Scientist: The target is a DivIVA domain-containing protein: MGLLDKLLNEGNNDEKNVNGSEQAAEGVLRTVRFGGYDRKETLMAINRLQNEIYALEQALNAKKLGMSYKVPPEEELSPISRAMTGGFSEKDANTYFDELFEQIRVLREKLAEDGEE

The starting minibinder is: MITVSFEIPLSRVSTDEDNPAAAAMRRAVEAPEESSALVVVFFRDPDGGPQILEAERKPGGRLRVTVYGFNVESEEEAEAKAARIRASILAEQ

In silico complex, binder last:
Amino acid sequence: MGLLDKLLNEGNNDEKNVNGSEQAAEGVLRTVRFGGYDRKETLMAINRLQNEIYALEQALNAKKLGMSYKVPPEEELSPISRAMTGGFSEKDANTYFDELFEQIRVLREKLAEDGEE
Amino acid sequence: MITVSFEIPLSRVSTDEDNPAAAAMRRAVEAPEESSALVVVFFRDPDGGPQILEAERKPGGRLRVTVYGFNVESEEEAEAKAARIRASILAEQ
């Protein structure tokens, strides 16, 4: 499910399809002078999604080892308020959110596969 | 959510490649100067999972680090987390 891009990671479009490793630990969100997403709410949302990804990875690893595991519950994101000034670029944030949601979707598909042994 | 901030000299940031917090700070230092007022850095802490830090470059070769304590219930926990991260950045190693 995008894992075939592993060899392509050493090419030039790996950043979009980096798989097998969640060590893309860097993320720099630019701020904008006017508007933008509220910074605190944005960071809270990112933290929740990254924790969900982490939990899914742990569950998938346990499943692969034949150990018991829990499926993390799906949770809805609260809407993020707009700041008057100094918020995070909505474009940057939405792009990053899209990537996190896609990672979650892929991980949940893998976890739900019939490899329930 | 509880945040804790501290300042360190840039020269004291660990170069240990196995230290995720220090590596994150080095990436923040390498960010373009025009964005130095607020640089948000994400990294994975083997013991605690994903962590979010803010790094702001300050005059005199200093770095202000803000540790975000999501799911932290007391100031004692927040201070302990920040102390652990600070120690990691400063090269326990």

None of these binders has been made or tested; all structures and binding effects are predictions.

Is the candidate with A to L at position 37, L to P at 38 and E to R at 92 an improvement over the start?

Colleague: Yes, a predicted improvement, and all three replacements carry forward. Unlike alanine, loop residue L37 rests against target T31, V32 and R33. P38 trades leucine's packing on target T31 and R39 for backbone hydrogen bonding with T31, and binder E54 gains a salt bridge to R39, though some packing elsewhere disappears. R92 makes no lasting contact, so the loop pair probably matters more, but no replacement is isolated.

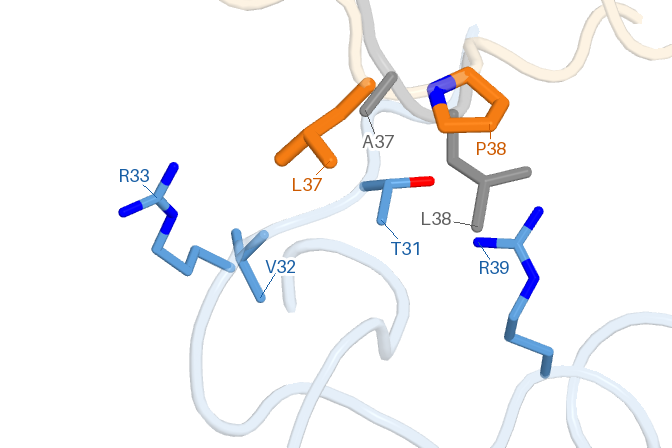
Replacements A to L at position 37 and L to P at 38, old side chains gray and new orange, with target T31, V32, R33 and R39 in blue. Dashes in these pictures mark polar contacts in a single prediction; the text goes by what most predictions agree on, which may be fewer bonds.

Scientist: Consider L to S at position 37, V to Y at 39 and F to R at 42. Does that raise, lower or preserve binding?

Colleague: It lowers predicted binding sharply, leaving no reliable pose. F42, on the binder's second strand, normally nestles among target G27, L29, L43, I46 and Y96, a largely nonpolar setting that seems ill suited to arginine. Losing L37 or enlarging V39 could also contribute.

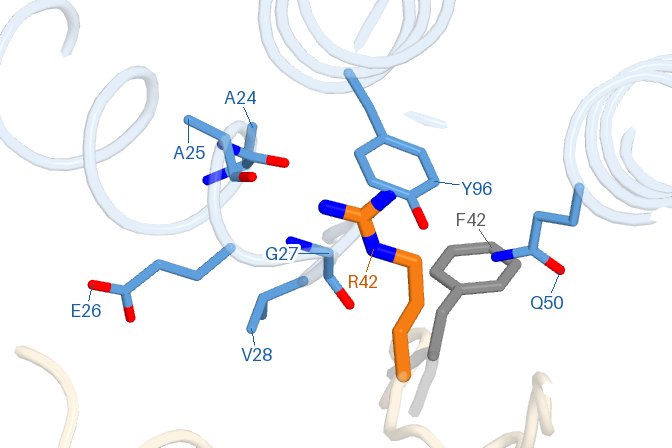
F to R at position 42, with target E26, G27, Q50 and Y96.

Scientist: Would I to V at position 52 and F to S at 70 leave it binding any differently from the best design so far?

Colleague: Yes, more weakly in the prediction, and the pose shifts. I52 on the third strand touches target L43, while loop residue F70 covers target L43, M44 and N47. Both smaller replacements only graze the target, suggesting this helix needs more nonpolar bulk against it.

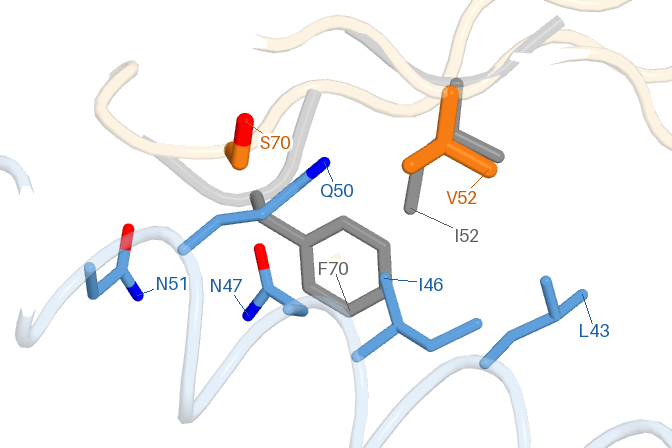
I to V at position 52 and F to S at 70, with target L43, N47, Q50 and N51.

Scientist: Do A to N at position 31, F to R at 42 and R to L at 84 make a better binder?

Colleague: No, a far worse one is predicted, with no dependable pose. Of the binder's two helix residues, A31 only brushes target V28 and R84 has no stable contact, so suspicion falls on losing F42.

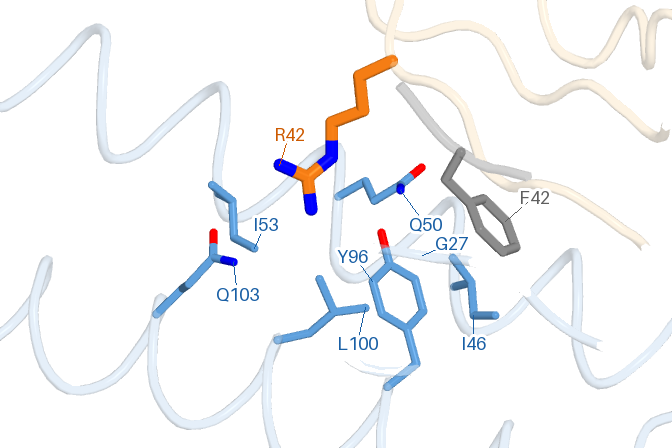
F to R at position 42, with target G27, I46, Q50 and Y96.

Scientist: Is F to R at position 42 alone an improvement?

Colleague: No, it's a large predicted step backward, enough by itself to leave the pose uncertain. Binder F42 combines ring packing with a backbone hydrogen bond to target G27. Arginine could in principle keep that bond, so the likely cost is exchanging a snug ring for a charge that prefers water.

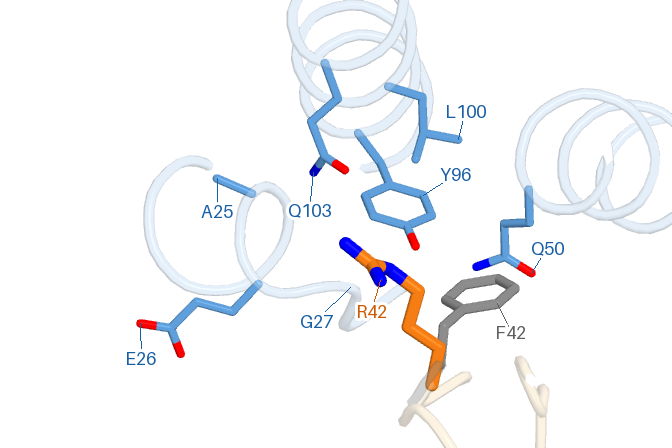
F to R at position 42, with target E26, G27, Y96 and L100.

Scientist: Consider P to W at position 50 and Y to L at 68. Is binding raised, lowered or preserved?

Colleague: Greatly lowered, by the prediction, and no convincing pose emerges. On the binder's third and fourth strands, P50 meets target Q50 and Y68 meets target L43. Tryptophan may crowd the helix, or leucine may cover less than tyrosine; the effects can't be separated.

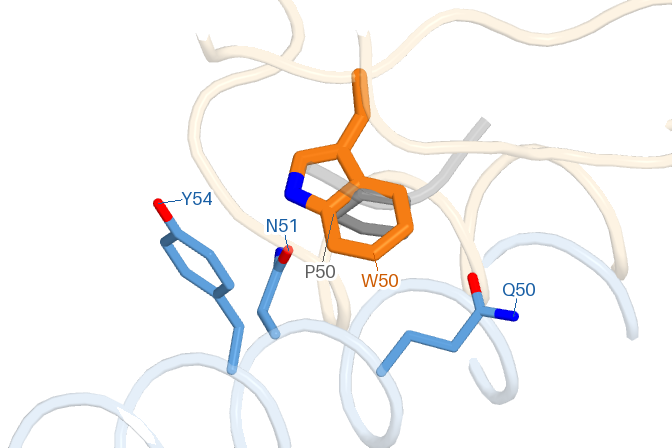
P to W at position 50, with target Q50, N51 and Y54.

Scientist: Would E to D at position 33 with F to R at 42 bind any differently?

Colleague: Yes, it's expected to bind much more weakly, again without a trustworthy pose. Binder loop residue E33 hardly reaches target R30, and shortening it doesn't offset the loss of F42.

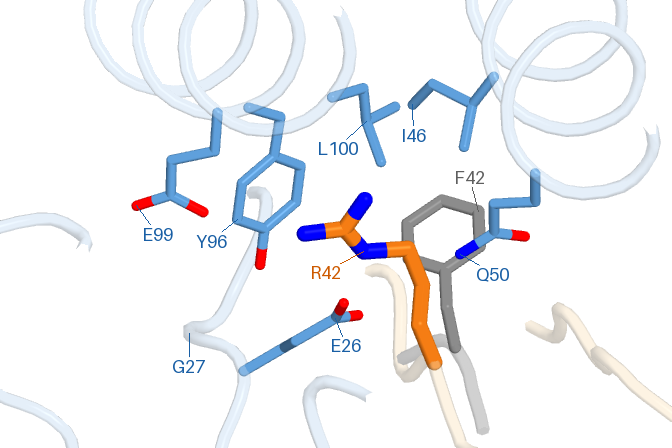
F to R at position 42, with target G27, I46, Y96 and E99.

Scientist: Do L to D at position 37, V to Q at 41 and R to V at 44 make it a better binder?

Colleague: No, a worse one as modelled, and its placement is unclear. In the best design so far, second-strand V41 lies against target V28, while R44 leans on target Y54 and pairs with E57. Valine cannot form that salt bridge, and polar replacements at 37 and 41 may pack less well.

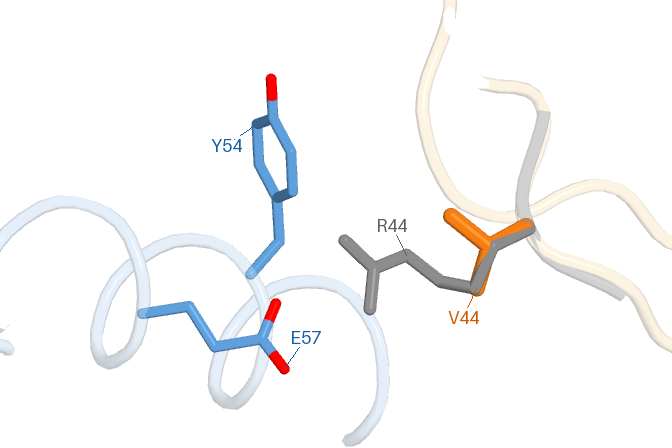
R to V at position 44, with target Y54 and E57.

Scientist: Is the candidate with R to N at position 27 and L to S at 37 an improvement?

Colleague: No, it's a predicted step backward, with no settled pose. R27, on the binder's first helix, only skims target E26 and V28. Serine probably loses leucine's packing along target T31 to R33, though removing a positive charge near E26 might matter too.

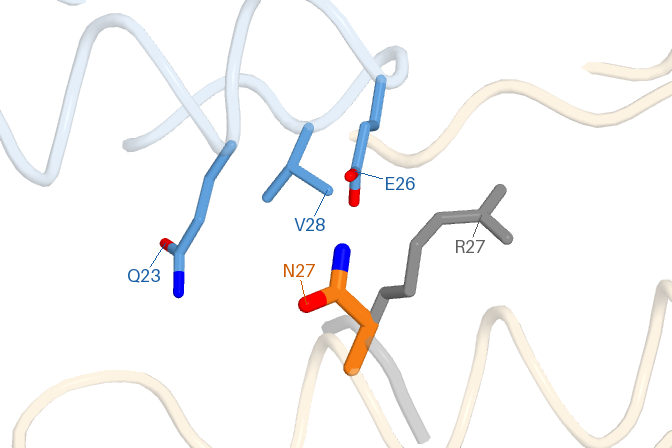
R to N at position 27, with target Q23, E26 and V28.

Scientist: Consider P to A at position 38, D to G at 47 and I to M at 52. Do they raise, lower or preserve binding?

Colleague: They lower computed binding, and the binder shifts. M52 reaches more of the target helix, adding I46 and N47 to L43. But binder residue 38 now bonds to the backbone of target L29 instead of T31, and L37 leaves target T31 and V32. Binder position 47 stays out of steady contact. Proline's rigidity may be what holds that loop in register.

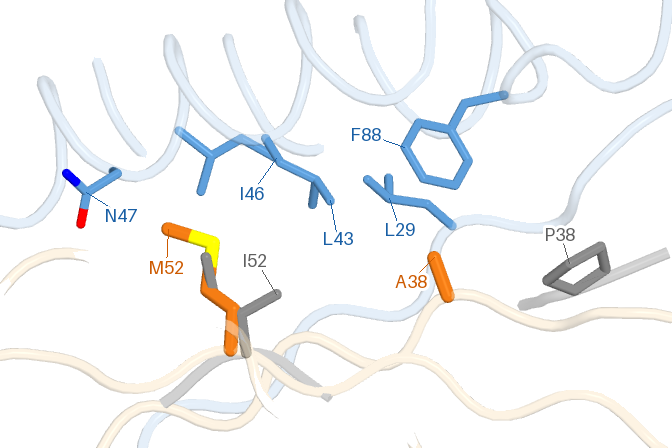
P to A at position 38 and I to M at 52, with target L29, L43, I46 and N47.

Scientist: Would V to L at position 39, D to Q at 47 and P to D at 50 change binding?

Colleague: Yes, it's predicted to weaken. Binder L39 packs against target V28 and R30, which valine scarcely reaches, D50 still meets target Q50, and Q47 has no lasting contact. These contacts don't explain the decline.

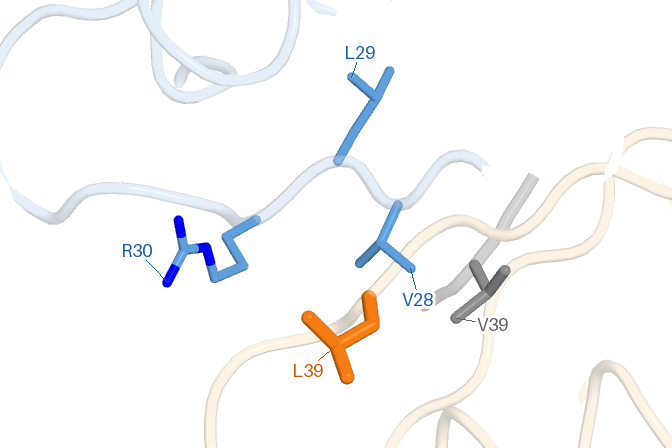
V to L at position 39, with target V28, L29 and R30.

Scientist: Do V to E at position 41 and R to E at 44 make a better binder?

Colleague: No, a worse one is expected, and its pose is unresolved. Reversing the charge at 44 would turn attraction to target E57 into repulsion, and glutamate at 41 seems a poor partner for the target's nonpolar V28. Either could be responsible.

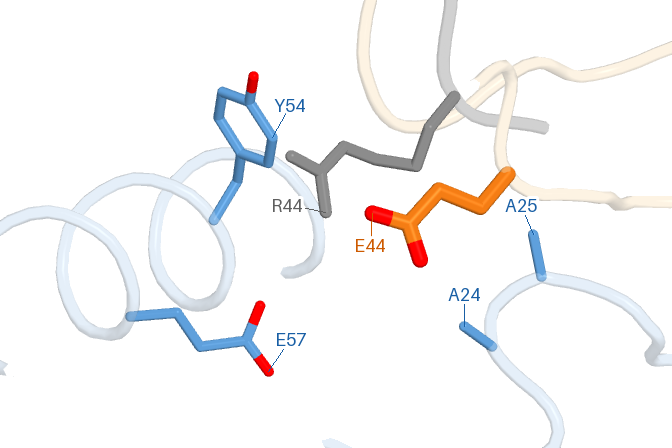
R to E at position 44, with target Y54 and E57.

Scientist: Is G to K at position 49 an improvement?

Colleague: Yes, a large predicted improvement, making this the best design so far. Glycine on the third strand has no steady contact, whereas lysine lies against target Y54. Binder P50 also gains contact with Y54, while I52 leaves target L43. Lysine's long hydrocarbon stem plausibly suits the aromatic ring.

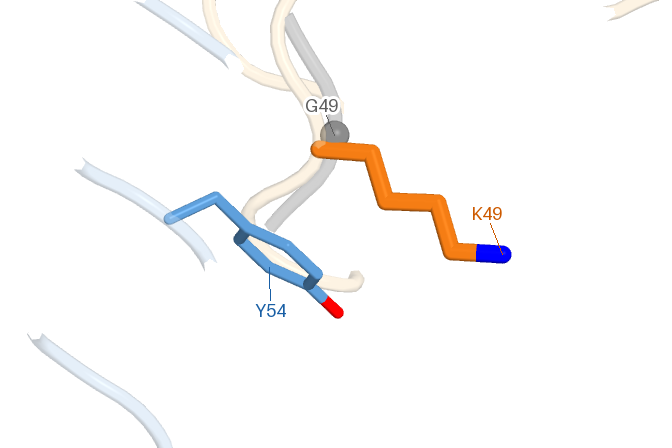
G to K at position 49, with target Y54.

Scientist: Consider adding P to E at position 32 and G to Y at 48. Does binding rise, fall or hold?

Colleague: It's predicted to rise, and both replacements are kept. Loop residue E32 loses proline's faint touch on target R30, and Y48, like glycine, only grazes target Y54. Binder P38 gains packing on target T31, while P50 loses Y54. The contacts offer no clear reason for the gain.

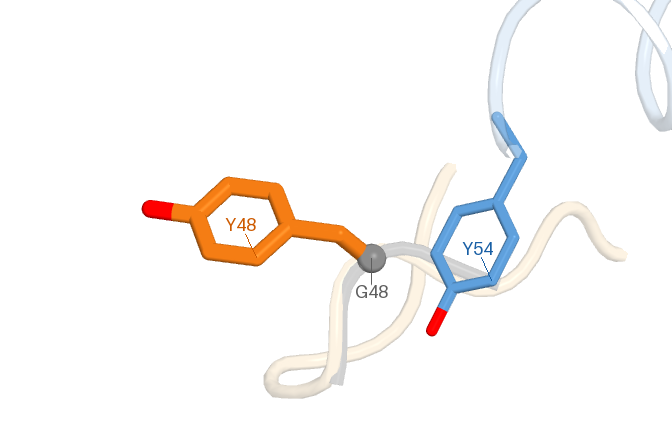
G to Y at position 48, with target Y54.

Scientist: Would K to M at position 49 leave it binding any differently?

Colleague: No, essentially no differently in the prediction, so lysine stays. Methionine keeps the contact with target Y54 and adds N51. That suggests a long side chain matters more here than a positive charge.

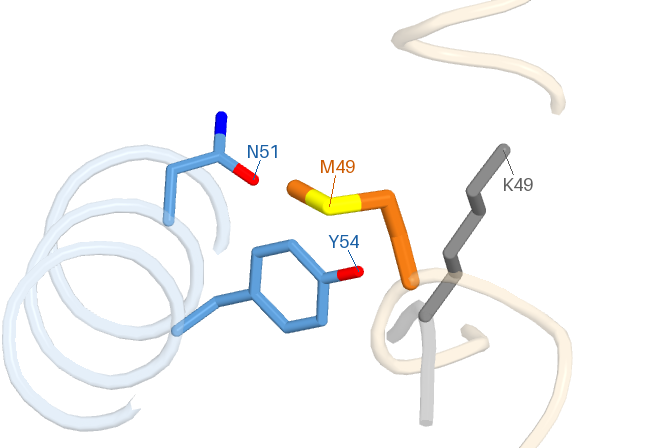
K to M at position 49, with target N51 and Y54.

Scientist: Do V to E at position 40, F to W at 42 and P to E at 50 make it a better binder?

Colleague: No, a far worse one as computed, lacking a credible pose. Binder V40 bonds to the backbone of target L29 and touches F88, where a charge is probably unwelcome. Tryptophan may overfill the space F42 occupies, and the proline facing target Q50 is gone too, so the cause is ambiguous.

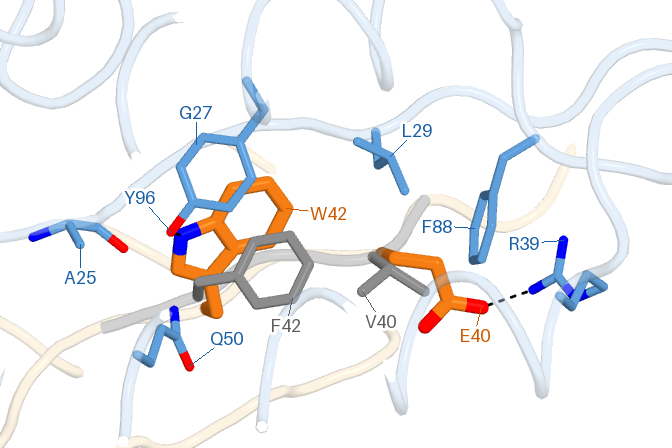
V to E at position 40 and F to W at 42, with target G27, L29, F88 and Y96.

Scientist: Which design is best overall?

Colleague: The one carrying E32, L37, P38, Y48, K49 and R92. It has a confidently modelled interface and far better predicted binding than the start: MITVSFEIPLSRVSTDEDNPAAAAMRRAVEAEEESSLPVVVFFRDPDYKPQILEAERKPGGRLRVTVYGFNVESEEEAEAKAARIRASILARQ

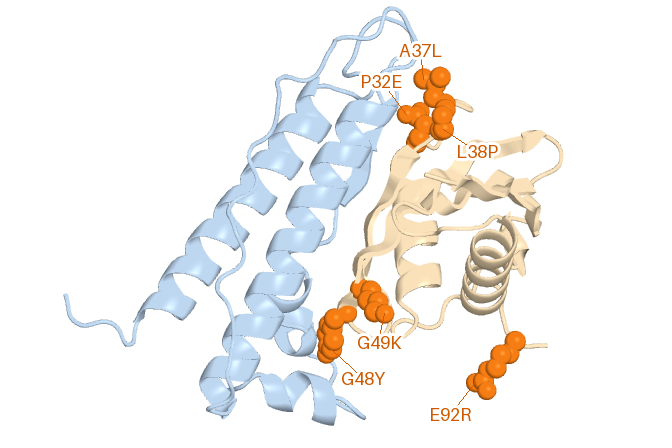
The final complex, target pale blue and binder pale orange, with side chains that differ from the start as orange spheres.

Scientist: What does this target want from a binder?

Colleague: The predictions favor a strand that pairs with the backbone of target G27 and L29, with phenylalanine at binder position 42 and nonpolar valine at 40. They also favor a long side chain at 49, lysine or methionine, against target Y54.

Grouped replacements give less direct support to binder L37 and P38 beside target T31, positive R44 opposite target E57, P50 against target Q50, and aromatic Y68 and F70 over target L43. Binder R27 and E54 add modelled salt bridges to target E26 and R39.

Above all, the predictions argue against arginine at binder position 42. More tentatively, they disfavor polar residues at 37, 40 and 41, acids at 44 and 50, and shrinking 52 and 70 together.